# Shaping a nanobody against a Cytophagales protein

Our target is a protein from Cytophagales, annotated as containing the N-terminal domain of a type I restriction enzyme R protein. The site spans its N-terminal loop, a lysine-bearing stretch of strand and loop, the beginning of a helix and a histidine-bearing loop.

Here is the target: MMQPIADLTLQFPPYDYKLKKKDGKLYIFDSIAKKYRLLSPEEWVRQHCLQYITNHLQYPSGMIQIEGGIIVNQLQRRSDIQIFAKDGTVFMVIECKAPHVKLTEITWQQISQYQKQINSKYLVLTNGLETKLLEIDLLHQKTNTLTHFPIYS

And here is our starting nanobody: QVQLVESGGGLVQAGGSLRLSCAVSGRTEYINSMGWFRQAPGKEREFVATILPWARLTLYADSVKGRFTISRDTAKNMVFLQMNSLKIEDTALYYCAVGDDDEGPANEDADDYEYWGQGTQVTVSS

Modelled complex:
């Protein structure tokens, strides 16, 4: 039986996004980086997530950066969202995936490898339809699953 | 593997209407863009319309905007092109195409579409 190609509604609220075309390709405006990025299903999720955390959760836009990939076994990404705390440490990393990509379970082994590259207080994995929010407790070598994004501190 | 079968082409007078259909089958769970292209004799293939279900966006070539409407039936994996106010210049072989690249652009460039149908002929007469 063939699965239908569904219309997708993200968990993140809709917003007044800006698009442009150039050379037959669509671009979406990134208000953090102040530039247009090539539009893709993954970038669509990322920009909605950015809008949500800045506009609804009031994460300071000046502390947010989109960086190159973080490689932790199956968590390789090119354009993760990194949110820095005021002391320069990493508050949160958000890995965005396209909506149809299923989120995999993350083991402590995978998280500990991730922490060797980026030592963050929170790790978030989202495809816009499902979001896994983890608080990393390095002292007790465990994670705590959250149901809501934490308040920026 | 994805297969596409177009139908609904034919001969129509200028000012008339046609509705093209495209049945999409196979491994469809990764399809993230669905579009129509056309090729007139002696010309390069050109973009007509695309639909991006993950963003609820539709895109149209300037030459067809306001006259053509792309749509889909999600339950049946069907893509449609309603063509109204047809002009002689719309005469072409019309192709359905789909793309599955999660990190690639959703765009008007034919090179970004991995799977293509065989085409259905639309001929507009005066």
């Amino acid at each position: 039986m063939m699965q239908p190609i569904a219309d997708l509604t993200l968990q993140f609220p809709p917003y007044d996004y800006k698009l442009k075309k150039k050379d037959g390709k669509l671009y979406i405006f990134d208000s953090i980086a102040k530039k247009y990025r090539l539009l893709s299903p993954e970038e669509w999720v990322r920009q909605h997530c950015l809008q949500y955390i800045t506009n609804h959760l009031q994460y300071p836009s000046g502390m947010i950066q989109i960086e190159g990939g973080i490689i932790v076994n199956q968590l390789q990404r090119r354009s993760d969202i990194q949110i820095f705390a005021k002391d320069g440490t990493v508050f949160m990393v958000i890995e965005c995936k396209a909506p149809h990509v299923k989120l995999t379970e993350i083991t402590w082994q995978q998280i500990s490898q991730y922490q060797k590259q980026i030592n963050s207080k929170y790790l978030v994995l989202t495809n816009g339809l499902e979001t896994k929010l983890l608080e990393i407790d390095l002292l007790h070598q465990k994670t705590n699953t959250l149901t809501h994004f934490p308040i920026y501190s | 593997q994805v297969q596409l079968v177009e139908s609904g082409g034919g001969l129509v007078q200028a000012g008339g209407s046609l509705r093209l259909s495209c049945a999409v089958s196979g491994r469809t769970e990764y399809i993230n863009s669905m579009g129509w292209f056309r090729q007139a004799p002696g010309k390069e293939r050109e973009f007509v319309a695309t639909i991006l279900p993950w963003a609820r966006l539709t895109l149209y070539a300037d030459s067809v905007k306001g006259r053509f409407t792309i749509s889909r039936d999600t339950a049946k994996n069907m893509v449609f092109l309603q063509m109204n106010s047809l002009k002689i210049e719309d005469t072409a072989l019309y192709y359905c195409a789909v793309g599955d690249d999660d990190e690639g652009p959703a765009n008007e460039d034919a090179d970004d579409y991995e799977y293509w149908g065989q085409g259905t002929q639309v001929t507009v007469s005066s």

Numbering is sequential along each chain and follows no antibody scheme. All structures and binding effects are computed rather than measured.

At the outset, the binder's CDR2 meets target L39 through W44, CDR3 reaches target K21 and K25, and CDR1 and the framework lie against target I5. Every replacement is in the binder, and we compare each candidate with the reference, our best design so far.

## W to L at position 54

Replacing W with L at position 54 makes predicted binding far weaker. Binder W54 rests against target L39, S40, P41 and W44, and its backbone hydrogen-bonds to W44. With leucine, no reliable binding arrangement emerges. Presumably the smaller side chain cannot cover the same surface.

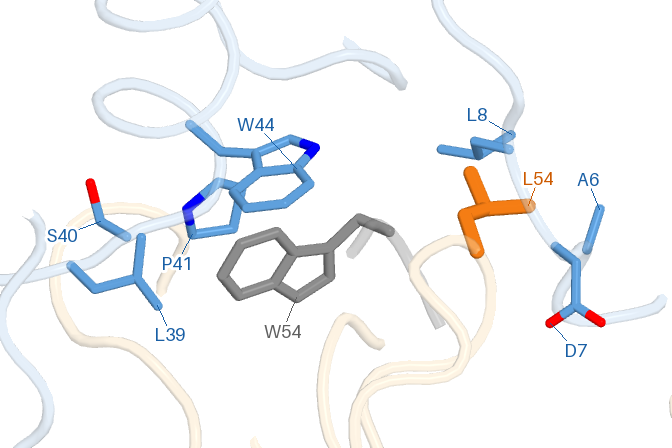
W to L at position 54, overlaid on the reference pose near target L39, P41 and W44, with the old side chain gray, the new one orange and target residues blue. These views use one predicted model apiece and draw its polar contacts as dashes; only those that persist from model to model count as bonds in the text.

## A to L at position 106

We evaluate A to L at position 106, which hurts modelled binding. The alanine's backbone hydrogen-bonds to the backbone of target L39, whereas leucine only grazes target L26 and L39. Binder D109 also loses its salt bridge to target K25, so the loop may have shifted.

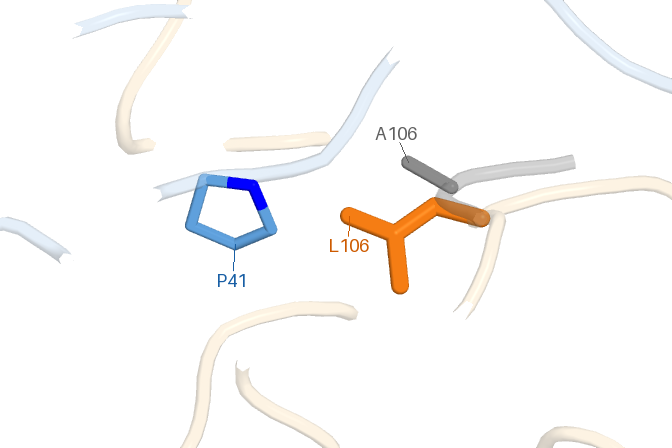
A to L at position 106, beside target P41.

## R to A at position 56, E to Q at position 103

This pair is classed as roughly neutral for predicted affinity. Alanine gives up binder R56's hydrogen bond to target T9, while glutamine removes a negative charge close to target E42. A loss and a gain may cancel, or both may be minor. We keep our reference.

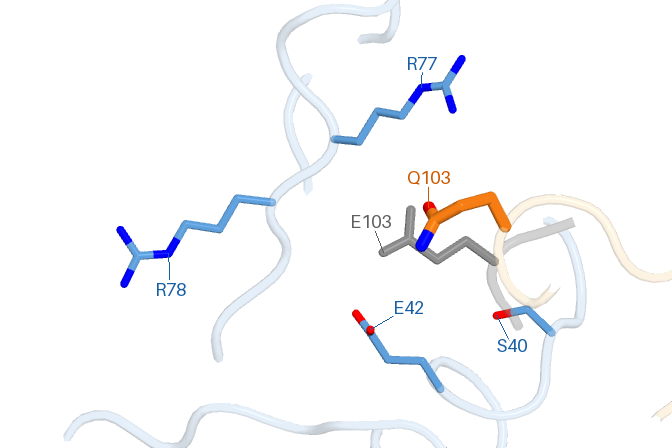
E to Q at position 103, with target E42 and R77.

## W to M at position 54

Replacing W with M at position 54 makes computed binding far weaker. As with leucine, the binder cannot be placed with confidence. Methionine is hydrophobic and flexible, so the patch around target P41 and W44 seems to need something more specific, probably tryptophan's broad, flat ring system.

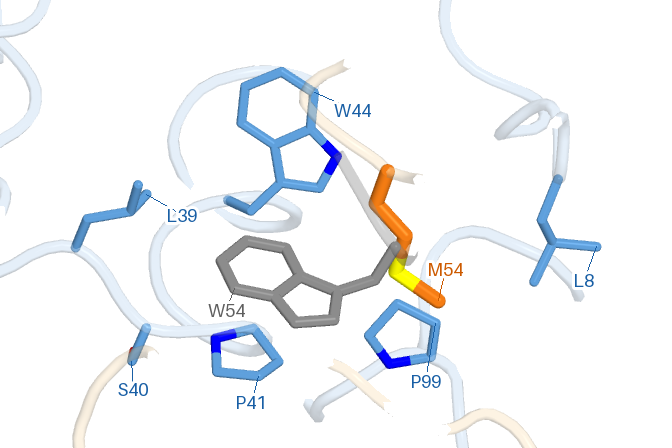
W to M at position 54, with target L39, S40, P41 and W44.

## S to E at position 33, P to V at position 53, D to E at position 102

Evaluated together, these replacements neither help nor hurt predicted binding appreciably. Binder position 33 still has no lasting contact, V53 only brushes target I5 where proline packed, and E102 preserves the hydrogen bond to target H100. Elsewhere, binder R56 gains a salt bridge to target D7, while binder D109 loses its bridge to target K25. We carry none of this forward.

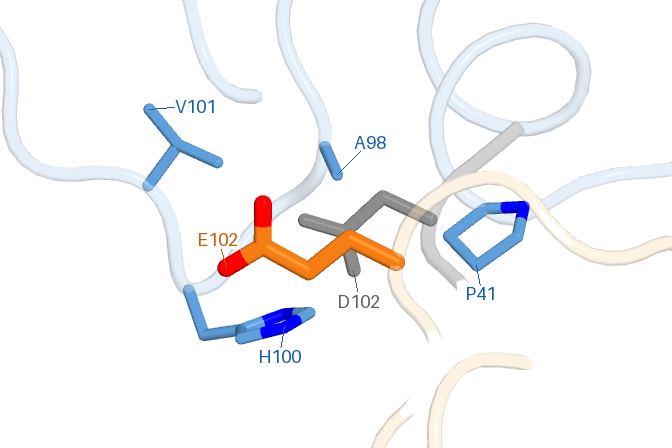
D to E at position 102, with target A98 and H100.

## Y to D at position 30, I to A at position 31, D to S at position 102

This candidate is predicted to be strongly affinity-reducing. In the reference, binder Y30 and D102 both engage target H100, and binder I31 leans on target I5. With all three shortened, there is no dependable pose. Lost packing is a plausible cause, but we cannot single out one replacement.

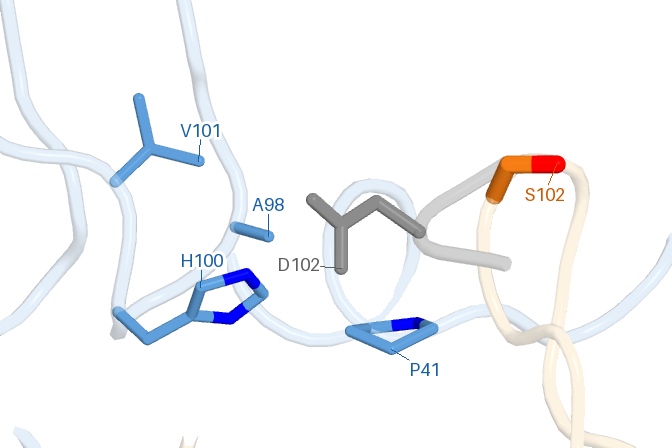
D to S at position 102, overlaid on the reference pose near target A98 and H100.

## E to V at position 108

Changing E to V at position 108 leaves expected binding about the same. Valine still touches target G24, but loses the backbone hydrogen bond there and the salt bridge to target K21. Those bonds seem dispensable here, perhaps because water competes for them. The reference stands.

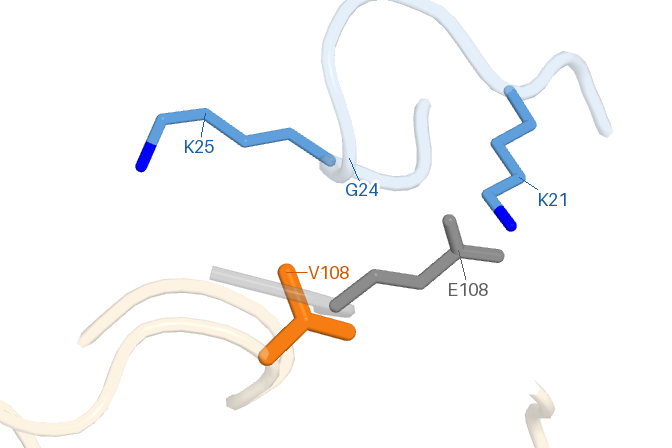
E to V at position 108, with target K21, G24 and K25.

## Y to T at position 30, L to W at position 57, A to W at position 106

We evaluate this combination, which hurts modelled binding severely. The original residues contact target H100, L19 and L39, respectively, but the candidate yields no trustworthy complex to inspect. The tryptophans may crowd the interface, or the missing tyrosine may matter.

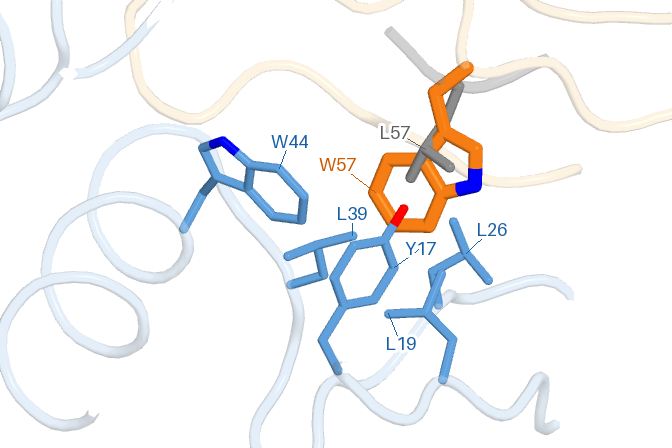
L to W at position 57, overlaid on the reference pose near target L19, L26 and W44.

## P to N at position 53, A to K at position 55, A to Y at position 106

The prediction classes this set as sharply affinity-reducing. The reference residues meet target I5, W44 and L39, respectively, while the candidate's placement is uncertain. A charged lysine against target W44 could be costly, though any of the replacements might contribute.

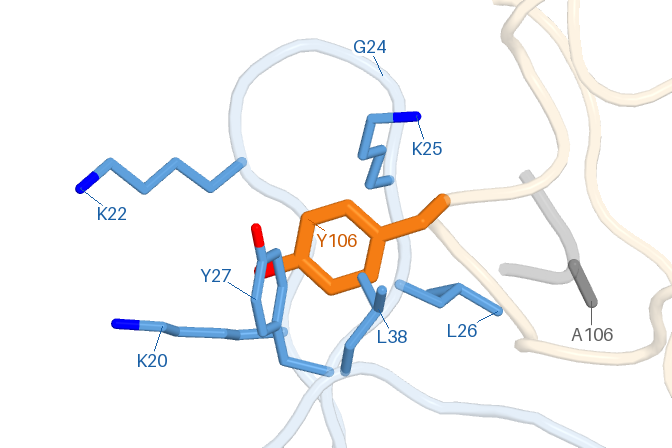
A to Y at position 106, overlaid on the reference pose near target K25, L26 and L38.

## N to F at position 107

Replacing N with F at position 107 makes predicted binding stronger. Asparagine lies against target K25, while phenylalanine also reaches target K21 and L26. Remember that lysine has a long hydrocarbon stem beneath its charge, which likely offers the ring a packing surface. Binder R56 also gains a hydrogen bond to the backbone of target L8. This candidate becomes our reference.

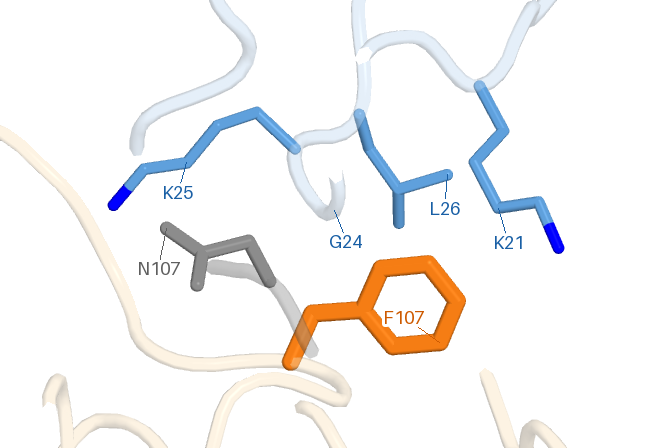
N to F at position 107, with target K21, K25 and L26.

## P to I at position 105

We evaluate P to I at position 105, and it hurts computed binding. Proline sits against target S40, whereas isoleucine meets target L26 instead. With these neighbours in the loop, that appears to be a poor trade, so we keep proline.

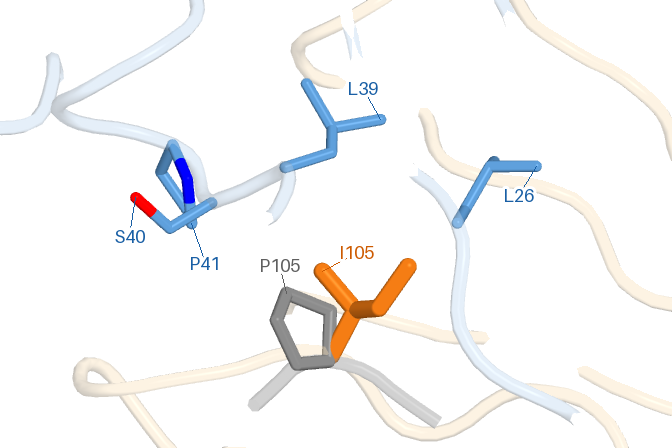
P to I at position 105, with target L26 and S40.

## M to L at position 34, G to N at position 104

This pair is classed as affinity-enhancing in the prediction. Binder M34 has no stable contact in the current reference, but leucine reaches target I5. Binder G104 only skims target K25, whereas asparagine hydrogen-bonds to it. Either could explain the gain, as could added contacts elsewhere along the target's N-terminal loop. Both replacements enter the reference.

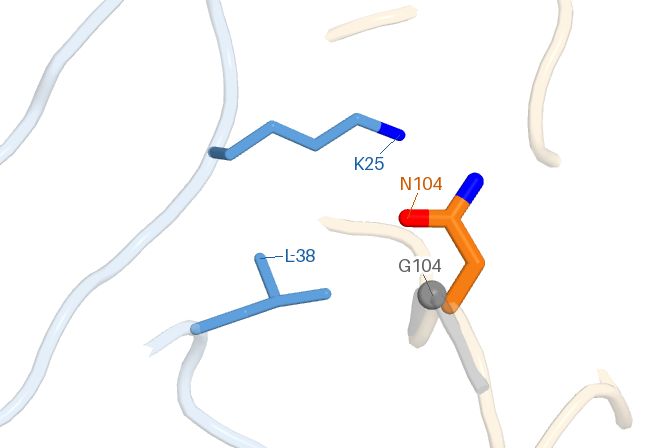
G to N at position 104, with target K25 and L38.

## P to G at position 53

Changing P to G at position 53 makes modelled binding weaker. Proline's packing against target I5 disappears, leaving a glancing touch on target L8. Glycine may also loosen the backbone that presents binder W54. Proline stays.

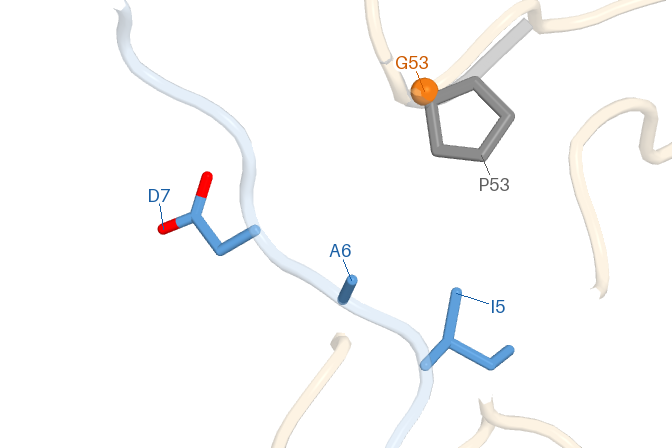
P to G at position 53, with target I5, A6 and D7.

## A to L at position 55

We evaluate A to L at position 55, which greatly hurts predicted binding. Leucine keeps alanine's contact with target W44 and adds target L39. Yet binder L59 leaves target L26, and binder R72 loses its salt bridge to target D7. The extra bulk may wedge the partners out of alignment, so we keep alanine.

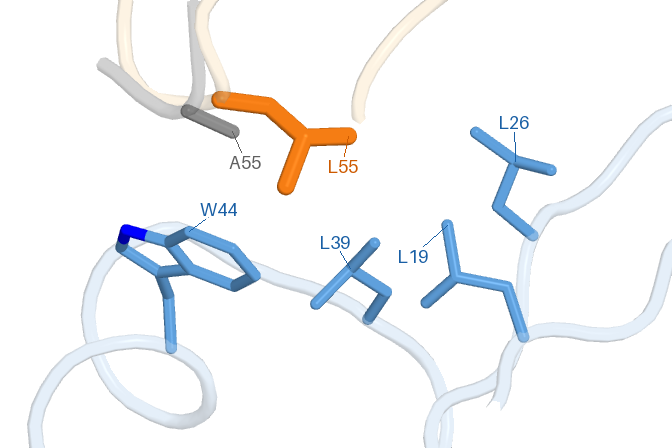
A to L at position 55, with target L26, L39 and W44.

## L to I at position 57, P to I at position 105, A to N at position 106

This combination is predicted to be affinity-enhancing. Binder I57 retains contact with target L19 and adds target L26. Binder I105 extends from target S40 to K25 and L38. Where alanine no longer held a steady contact, binder N106 hydrogen-bonds to the backbone of target D23 and nestles against target G24 and K25.

Notice that I105 alone lowered predicted binding in an earlier reference, so its value seems to depend on its neighbours. We cannot divide the credit, and all three replacements join the reference.

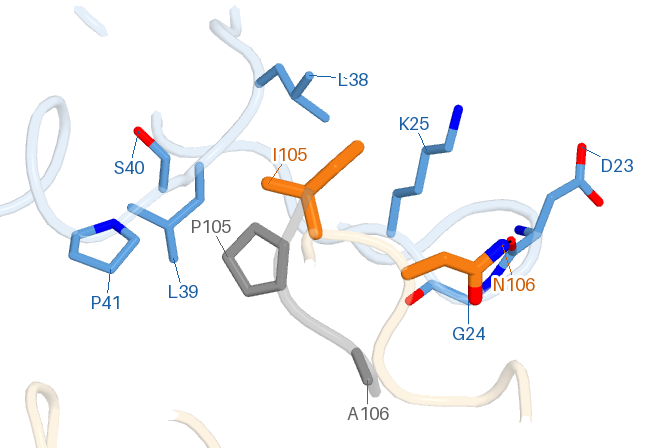
P to I at position 105 and A to N at position 106, with target D23, G24, K25, L38 and S40.

## Y to R at position 30, I to Y at position 105, F to L at position 107

Together, these replacements make expected binding weaker. Binder R30 still meets target H100, and binder L107 keeps phenylalanine's contacts with target G24 and L26. But binder Y105 holds only target L38, binder I57 loses target L26, and binder D102 stops packing against target A98 and H100. Thinner packing probably explains the decline, though no replacement is isolated.

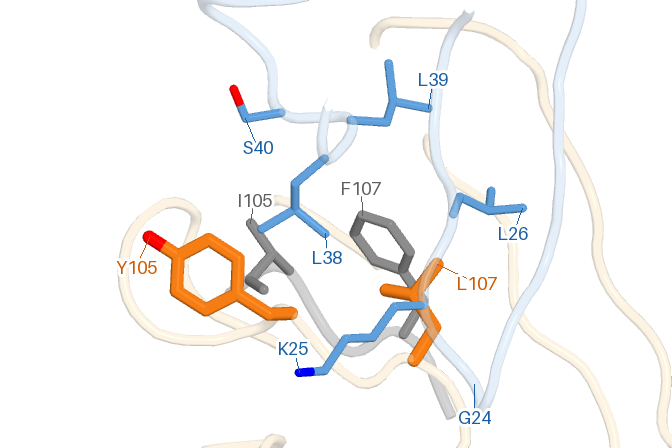
I to Y at position 105 and F to L at position 107, with target G24, K25, L26 and L38.

## What this target wants from a binder

Our best design carries L34, I57, N104, I105, N106 and F107. Its modelled interface is confident, and its predicted binding is far stronger than at the start.

Here is its sequence: QVQLVESGGGLVQAGGSLRLSCAVSGRTEYINSLGWFRQAPGKEREFVATILPWARITLYADSVKGRFTISRDTAKNMVFLQMNSLKIEDTALYYCAVGDDDENINFEDADDYEYWGQGTQVTVSS

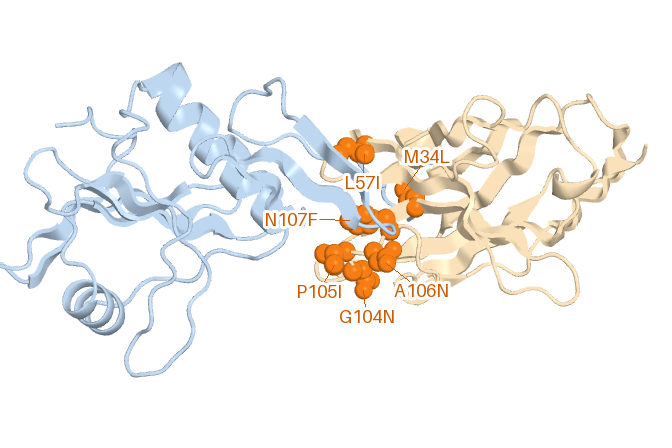
The final complex, with the target pale blue, the binder pale orange and side chains that differ from the start as orange spheres.

So what do the predictions favor? In the binder's CDR2, they favor tryptophan at 54 against target P41 and W44, flanked by proline at 53 and a small alanine at 55. Aliphatic side chains at binder positions 57 and 59 cover target L19 and L26. Binder I31, R72 and N77 hold the target's N-terminal loop, while binder Y30 and D102 meet target H100.

In CDR3, they favor an aromatic ring at 107 beside target L26 and, in combination, asparagines at 104 and 106 around a branched hydrophobic residue at 105, near target D23 through K25. The salt bridge from binder E108 appears less important.

They argue against leucine or methionine at binder position 54, glycine at 53, added bulk at 55 and large hydrophobic residues at 106, although only leucine is tested there on its own.